Minibinder changes against the YHS domain protein

The target is the YHS domain protein from Bacteroidota.

Target sequence: MKLLFTKTIVTFLLFQTTVSKTNYLLTDGFVASGYDVVSYFSHNPKLGNNAFIAEYEHVKFKFSSLENLKIFKSNPLKYIPKYGGWCAYAIGLNGSKVTVDPKNYRIYNNELFLFYKKNRNDTLQDWLKNEKELYQKAEINWLKNKK

Starting binder sequence: WKKIKKKITKFFIDEYLYLNKLYDDLKALFKYALKKGSKKAKKLEKISFQMMLQVNELLDDVKEDYKEFEKIA

The predicted pose of the binder on its target:
């Protein structure tokens, strides 16, 4: 049962411990919540299925077809979402690892970026307002996070 | 039962409205911190952004709890 809040009891400052989040955002063990990372590049992101799974760098990817599985295996680094599939806006803003909506994406410089979207907060729209600058910051911040 | 159900419904509405106002206040704080750009403002920027994400999770919780209440009422 979830905790209900009253106006007199607000506990929203329950910050996480200092446990570092992983370099890949995994949902049920899959990058991009099991979406076919190749399919984003044809602007038709599709959920993968269990018949077409690849492993790269010890993490799993699903694909919607054998063809896309083969395409991924021939050049994995092209299709893997930037920043491990974490929200690119949050990485660019301050380097934090924030979850994403796998349908909220952007192809920029022939690279795949994923973004948080919940309620009135759509970080893809915030990213688009300052994409070049945020991309440059995200590249720098991500190098710091990896080490 | 009708009186109790009405009170519980009002509770969910009031919590939803409160959380939306808090989100708006946090967004205003976040925008202020972005404009300032100082070292202290960078910390405030990060905290306010993180708090906005947490309020979004609470908003989902309130919506889900209300849906569960509707099923049993």
């Amino acid at each position: 049962m979830k905790l209900l809040f009253t106006k007199t009891i607000v506990t929203f400052l329950l910050f996480q411990t200092t446990v570092s989040k992983t370099n890949y955002l995994l949902t049920d063990g899959f990058v991009a919540s099991g979406y076919d990372v190749v399919s984003y590049f044809s602007h038709n992101p599709k959920l993968g299925n269990n018949a077409f799974i690849a492993e790269y760098e010890h993490v799993k990817f699903k694909f919607s077809s054998l063809e896309n599985l083969k395409i991924f295996k021939s050049n994995p680094l092209k299709y893997i979402p930037k920043y491990g599939g974490w929200c690119a806006y949050a990485i660019g803003l301050n380097g934090s690892k924030v979850t994403v909506d796998p349908k909220n994406y952007r192809i920029y410089n022939n690279e795949l970026f994923l973004f948080y979207k919940k309620n009135r907060n759509d970080t893809l729209q915030d990213w688009l307002k300052n994409e070049k600058e945020l991309y440059q910051k995200a590249e720098i911040n991500w190098l710091k996070n990896k080490k | 039962w009708k009186k109790i159900k009405k009170k519980i419904t009002k509770f969910f509405i009031d919590e939803y409205l409160y959380l939306n106002k808090l989100y708006d206040d946090l967004k205003a704080l976040f925008k202020y911190a972005l404009k300032k750009g100082s070292k202290k403002a960078k910390k405030l920027e990060k905290i306010s952004f993180q708090m906005m994400l947490q309020v979004n999770e609470l908003l989902d919780d309130v919506k889900e709890d209300y849906k569960e209440f509707e099923k049993i009422a």

Every structure and effect on binding described here comes from computation, not experiment.

Putting glycine in place of the binder's Glu57 and methionine in place of Leu58, both in helix 2, weakens predicted binding. Glu57 forms a salt bridge with target Lys118, while Leu58 has no steady contact. The candidate has no reliable pose, but glycine cannot keep that bridge and may loosen the helix. The starting design remains the parent sequence, which only a better candidate replaces.

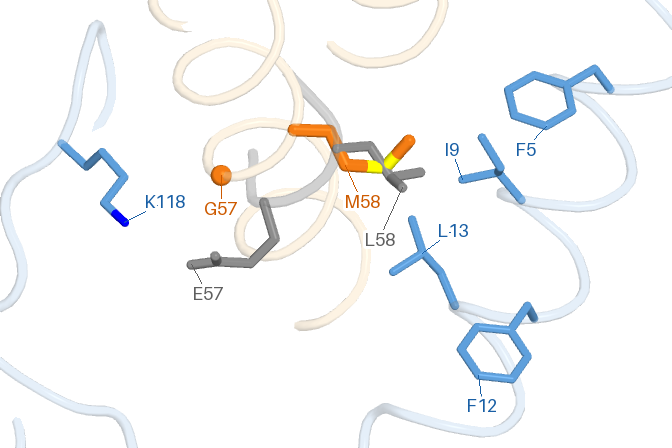
Gly57 and Met58 near target Phe5, Ile9 and Lys118, with old side chains gray, new ones orange and target residues blue. The close-ups each come from a single predicted structure, whose polar contacts are dashed; the text counts only contacts that most of the models share.

The candidate with isoleucine in place of Tyr16 and leucine in place of Phe30, in helix 1, is predicted to bind less tightly than the parent sequence. Only Phe30 has a steady partner, target Leu93. Leucine may cover it less well, though the new pose is uncertain.

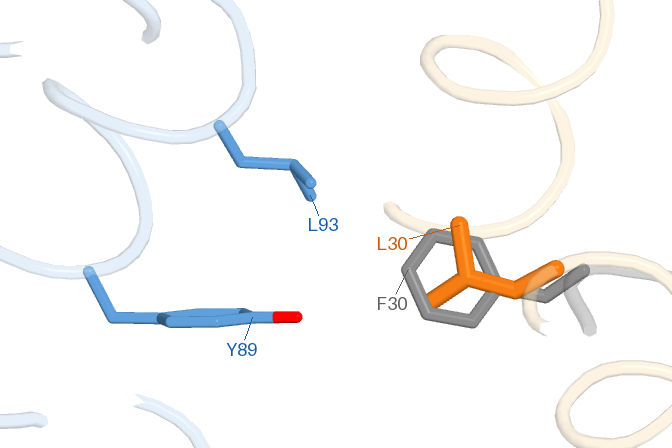
Leucine in place of Phe30, with target Tyr89 and Leu93.

With alanine in place of Phe30 and arginine in place of Glu45, the binder is expected to bind far worse. Both original residues rest against target Leu93, one from each helix. No dependable pose emerges, perhaps because this hydrophobic spot loses cover.

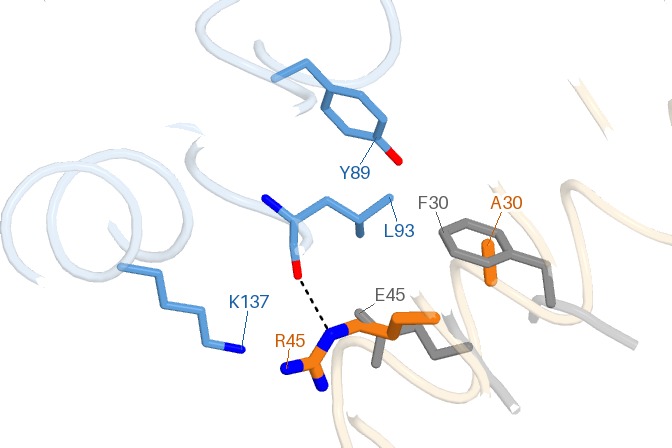
The Ala30 and Arg45 changes, with target Tyr89, Leu93 and Lys137.

With tyrosine in place of Asn20 and glutamate in place of Leu53, predicted binding goes down sharply. Asn20 hydrogen-bonds to target Arg120, and Leu53 lies against target Val98 and Tyr116. Burying a charge there is probably costly, but the pose is unresolved and either change could be responsible.

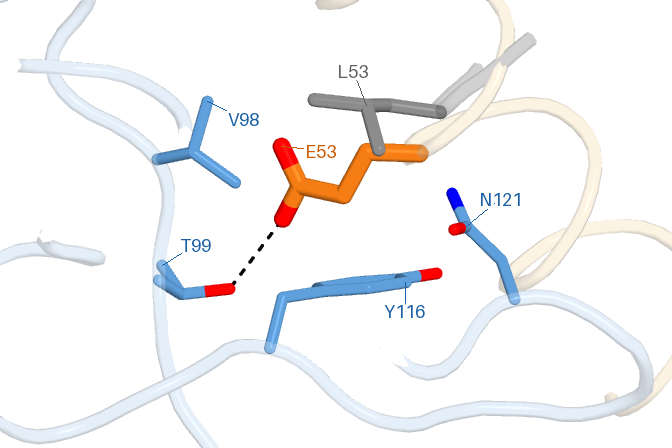
Glutamate in place of Leu53, with target Val98 and Tyr116.

The binder takes tryptophan in place of Leu34, isoleucine in place of Met52 and methionine in place of Asn56. What follows is a large predicted impairment, with no clear pose. Leu34 and Met52 only graze target Leu93 and Asn121, respectively. Asn56 hydrogen-bonds to target Tyr116 and Asn119 through an amide that methionine lacks, although that loss is not isolated here.

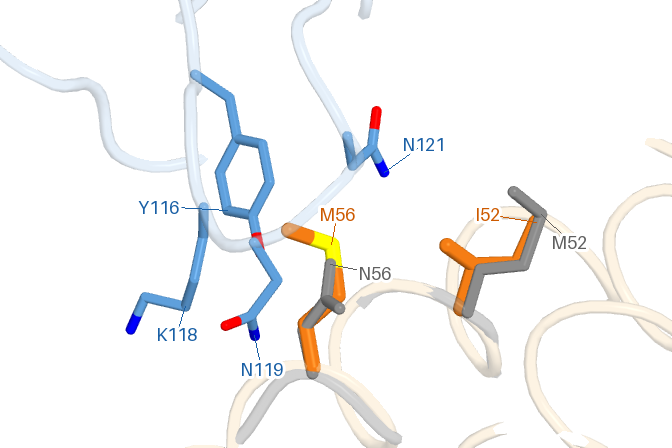
Ile52 and Met56 laid onto the earlier pose, with target Tyr116, Asn119 and Asn121.

Phenylalanine in place of Leu53, with histidine in place of Asp65, diminishes modelled affinity. The ring keeps target Val98 and Tyr116 and reaches Asn121 and Thr123, while position 65 loses a faint contact with target Lys2. The pose shifts, gaining contacts elsewhere with target Ser96 and Tyr116 but losing some packing on Leu93, Asn94 and Lys118. The larger ring may displace the binder.

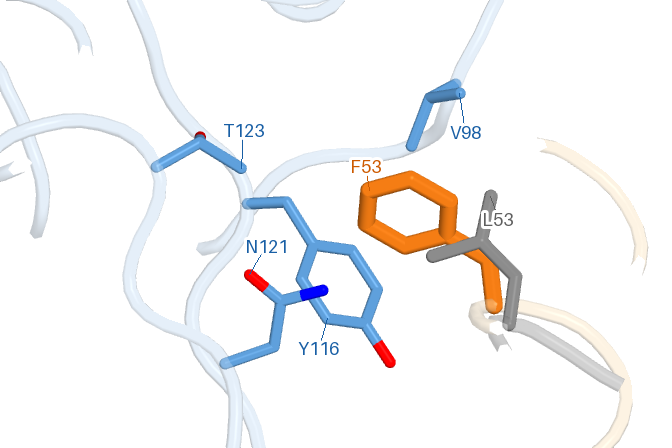
Phenylalanine in place of Leu53, with target Val98, Tyr116, Asn121 and Thr123.

Combining tryptophan in place of Leu34, methionine in place of Asn56 and glutamate in place of Tyr66 greatly weakens predicted binding. Tyr66 has no steady partner, and the candidate cannot be placed reliably. The loss of Asn56's side-chain hydrogen bonds may go uncompensated here.

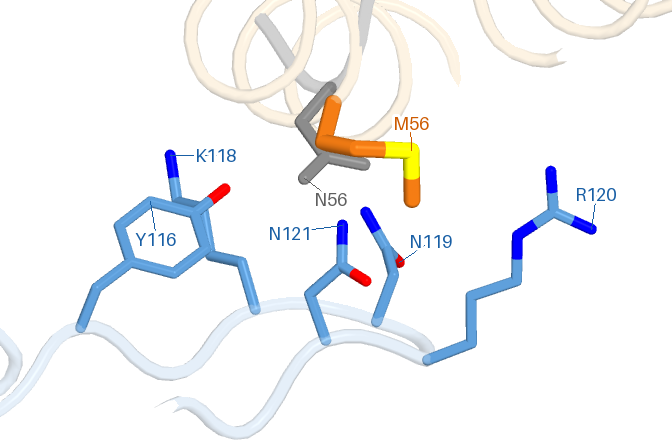
Methionine in place of Asn56, with target Tyr116, Lys118 and Asn119.

The candidate with alanine in place of Glu45 and serine in place of Asn56 is predicted to bind much less tightly than the parent sequence. Its pose is uncertain, but the smaller side chains may fall short of target Leu93 at one site and Tyr116 and Asn119 at the other.

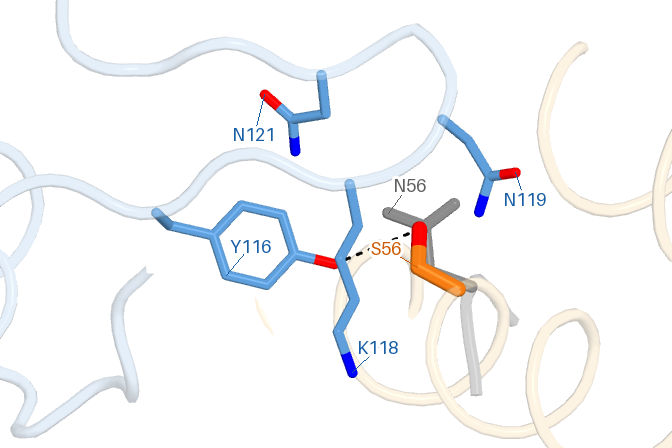
Serine in place of Asn56, with target Tyr116 and Asn119.

With glutamine in place of Glu45 and isoleucine in place of Met52, the binder is expected to bind better. Gln45 still rests on target Leu93 and Ile52 still just brushes target Asn121, so the contacts do not explain the gain. This candidate becomes the parent sequence.

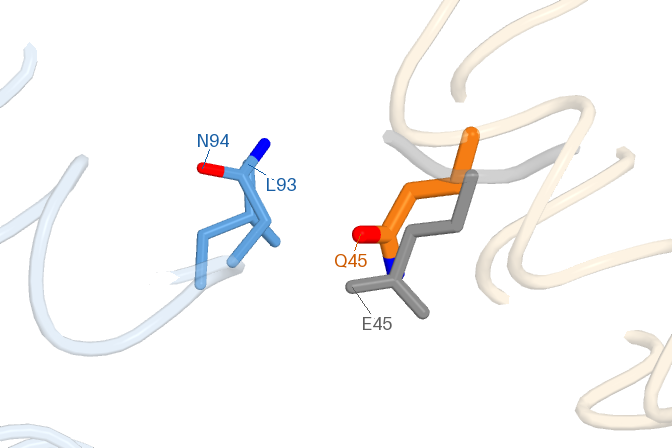
Glutamine in place of Glu45, with target Leu93 and Asn94.

With lysine in place of Tyr23 and isoleucine in place of Gln45, predicted binding drops steeply. Tyr23 lies against target Arg120, and Gln45 against target Leu93. Lysine may repel the arginine, though no trustworthy pose confirms this.

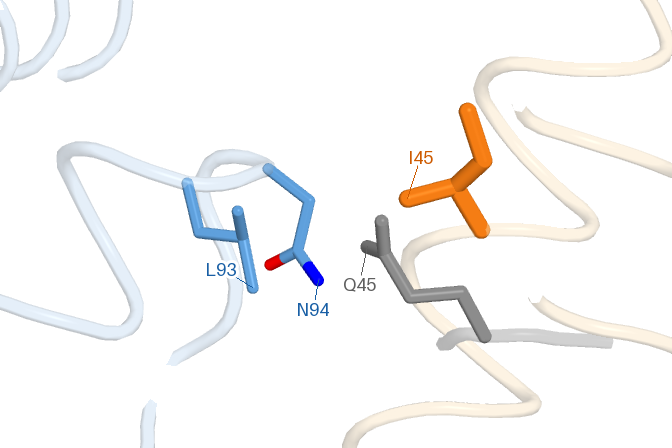
Isoleucine in place of Gln45, with target Leu93 and Asn94.

The binder takes methionine in place of Asn56 and glutamate in place of Leu58. The predicted result is severe impairment, without a settled pose. Besides removing the Asn56 amide, the pair puts a charge where Leu58 brushes the target's hydrophobic Ile9, a likely mismatch.

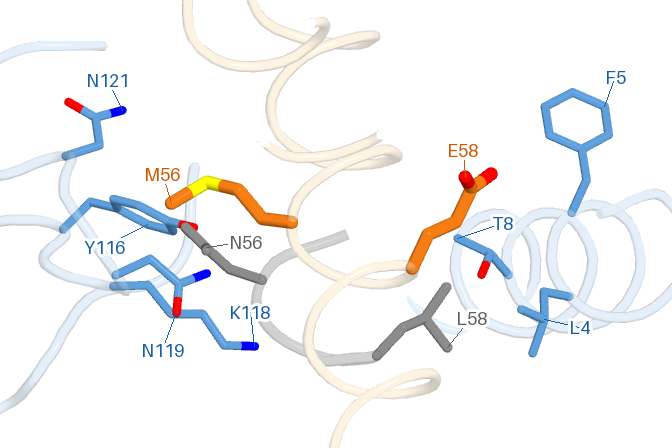
The Met56 and Glu58 changes, with target Phe5, Thr8, Tyr116 and Asn119.

Glutamate in place of Lys31, tryptophan in place of Leu34 and methionine in place of Asn56 together enhance modelled affinity. Where leucine only grazed target Leu93, Trp34 spreads over Leu93, Asn130 and Leu134. Met56 keeps the backbone hydrogen bond to target Asn119 and packs against Tyr116, Lys118, Asn119 and Asn121. Position 31 gains a light touch on target Lys129, and Ile52 settles against target Asn121. All three changes join the parent sequence. Only Glu31 and Gln45 distinguish this from the earlier Trp34, Ile52 and Met56 candidate, so context evidently matters.

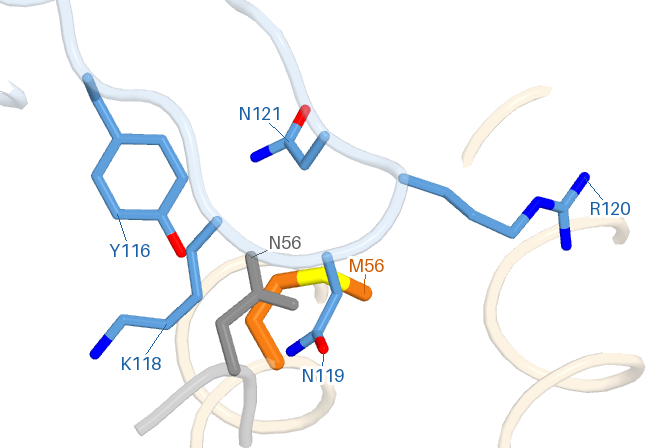
Methionine in place of Asn56, with target Tyr116, Lys118, Asn119 and Asn121.

Introducing phenylalanine in place of Tyr18, proline in place of Ala28 and glutamate in place of Leu58 greatly weakens predicted binding. Of these, only Leu58 has steady contacts, with target Thr8 and Ile9. The pose is unresolved; charge may spoil that packing, and proline may kink helix 1.

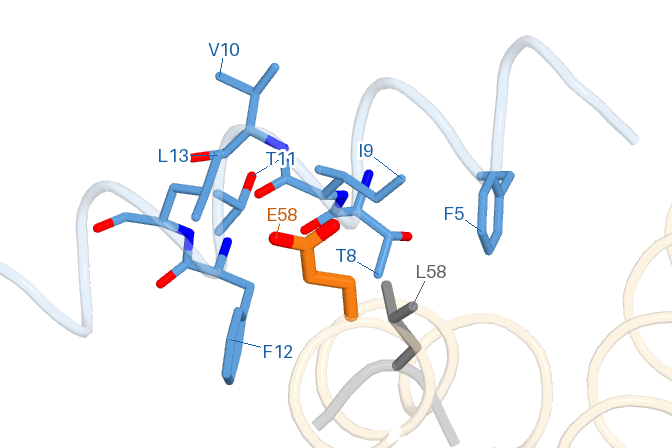
Glutamate in place of Leu58, laid onto the earlier pose, with target Thr8 and Ile9.

The candidate with glutamate in place of Leu19 and glutamine in place of Phe49 is predicted to bind far less tightly than the parent sequence. Leu19 meets target Phe5, and Phe49 covers target Tyr89, Ala90 and Leu93. Polar replacements probably suit neither hydrophobic patch, and no convincing pose results.

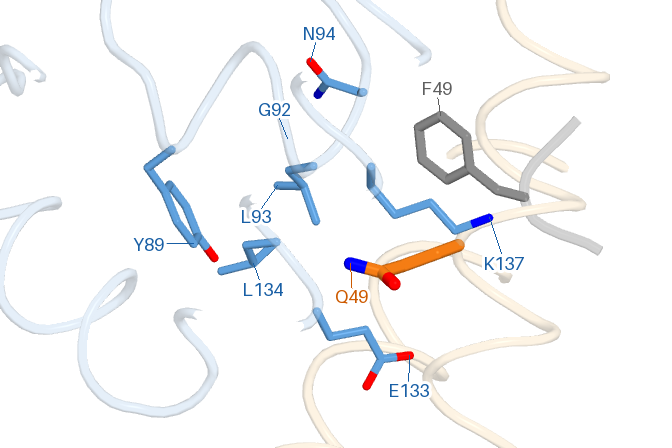
Glutamine in place of Phe49, with target Tyr89 and Leu93.

With lysine in place of Ile13 and leucine in place of Phe30, the binder is expected to bind better. Position 13 has no steady contact either way, and Leu30 only skims target Tyr89 and Leu93. However, Trp34 now also reaches target Glu133 and Lys137, and Phe49 reaches target Val98. Leucine may give Trp34 room, a benefit unavailable to the earlier Leu30 candidate, though Lys13 could also contribute. Both changes enter the parent sequence.

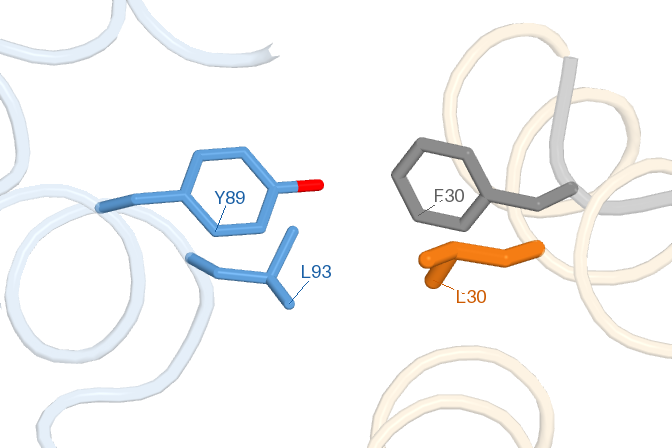
Leucine in place of Phe30, with target Tyr89 and Leu93.

With phenylalanine in place of Tyr23, lysine in place of Gln54 and proline in place of Lys63, predicted binding falls sharply. Tyr23 hydrogen-bonds to the backbone of target Arg120, Gln54 rests on target Phe12, and Lys63 hydrogen-bonds to target Asn119. The pose is uncertain, but both bonds are presumably lost, and proline may distort helix 2.

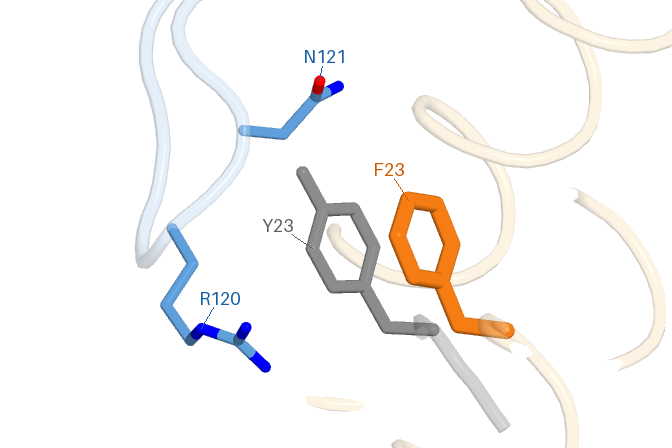
Phenylalanine in place of Tyr23, laid onto the earlier pose, with target Arg120 and Asn121.

The binder takes tryptophan in place of Leu30 and glutamine in place of Ile47. A large predicted impairment follows, with no reliable pose. Ile47 has no steady target contact, while tryptophan may crowd the space Leu30 occupies beside target Tyr89 and Leu93.

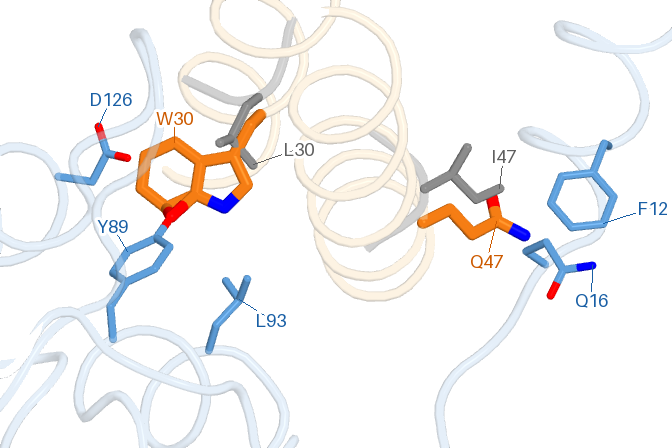
The Trp30 and Gln47 changes, with target Phe12, Tyr89 and Leu93.

The best design carries Lys13, Leu30, Glu31, Trp34, Gln45, Ile52 and Met56. Its interface is modelled with confidence, and it is predicted to bind far better than the start.

Final binder sequence: WKKIKKKITKFFKDEYLYLNKLYDDLKALLEYAWKKGSKKAKKLQKISFQMILQVMELLDDVKEDYKEFEKIA

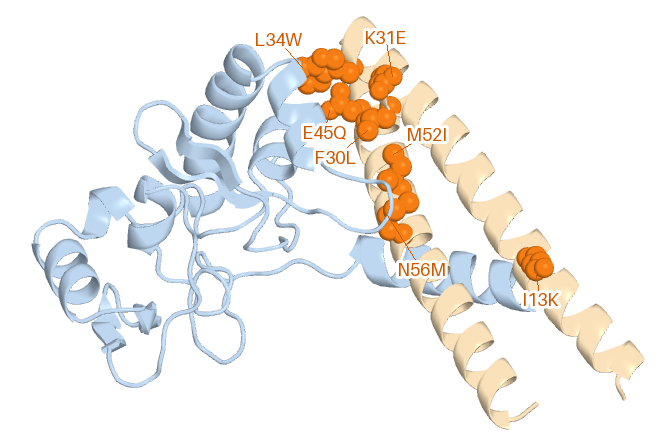
The final complex, with the target pale blue, the binder pale orange and changed side chains as orange spheres.

The predictions favor a binder that covers two patches. Around target Leu93, they favor aromatic Trp34 and Phe49, with neutral Gln45 and, once Trp34 is present, a modest leucine at position 30. Around target Val98 and Tyr116 to Asn121, they favor nonpolar Ile52, Leu53 and Met56, although Met56 and Trp34 succeed only alongside Glu31 and Gln45.

Polar contacts complete the modelled interface. Binder Asp24 pairs with target Arg120, Lys27 with target Asp126, Glu31 with target Lys129, and Glu57 and Asp60 with target Lys118, while binder Tyr23 and Lys63 supply hydrogen bonds. The predictions disfavor polar or charged replacements at binder positions 19, 49, 53 and 58, tryptophan at 30, phenylalanine at 53, very small residues at 30, 45 and 56, and glycine or proline within the helices. Every candidate combines changes, so these preferences for single positions remain inferences.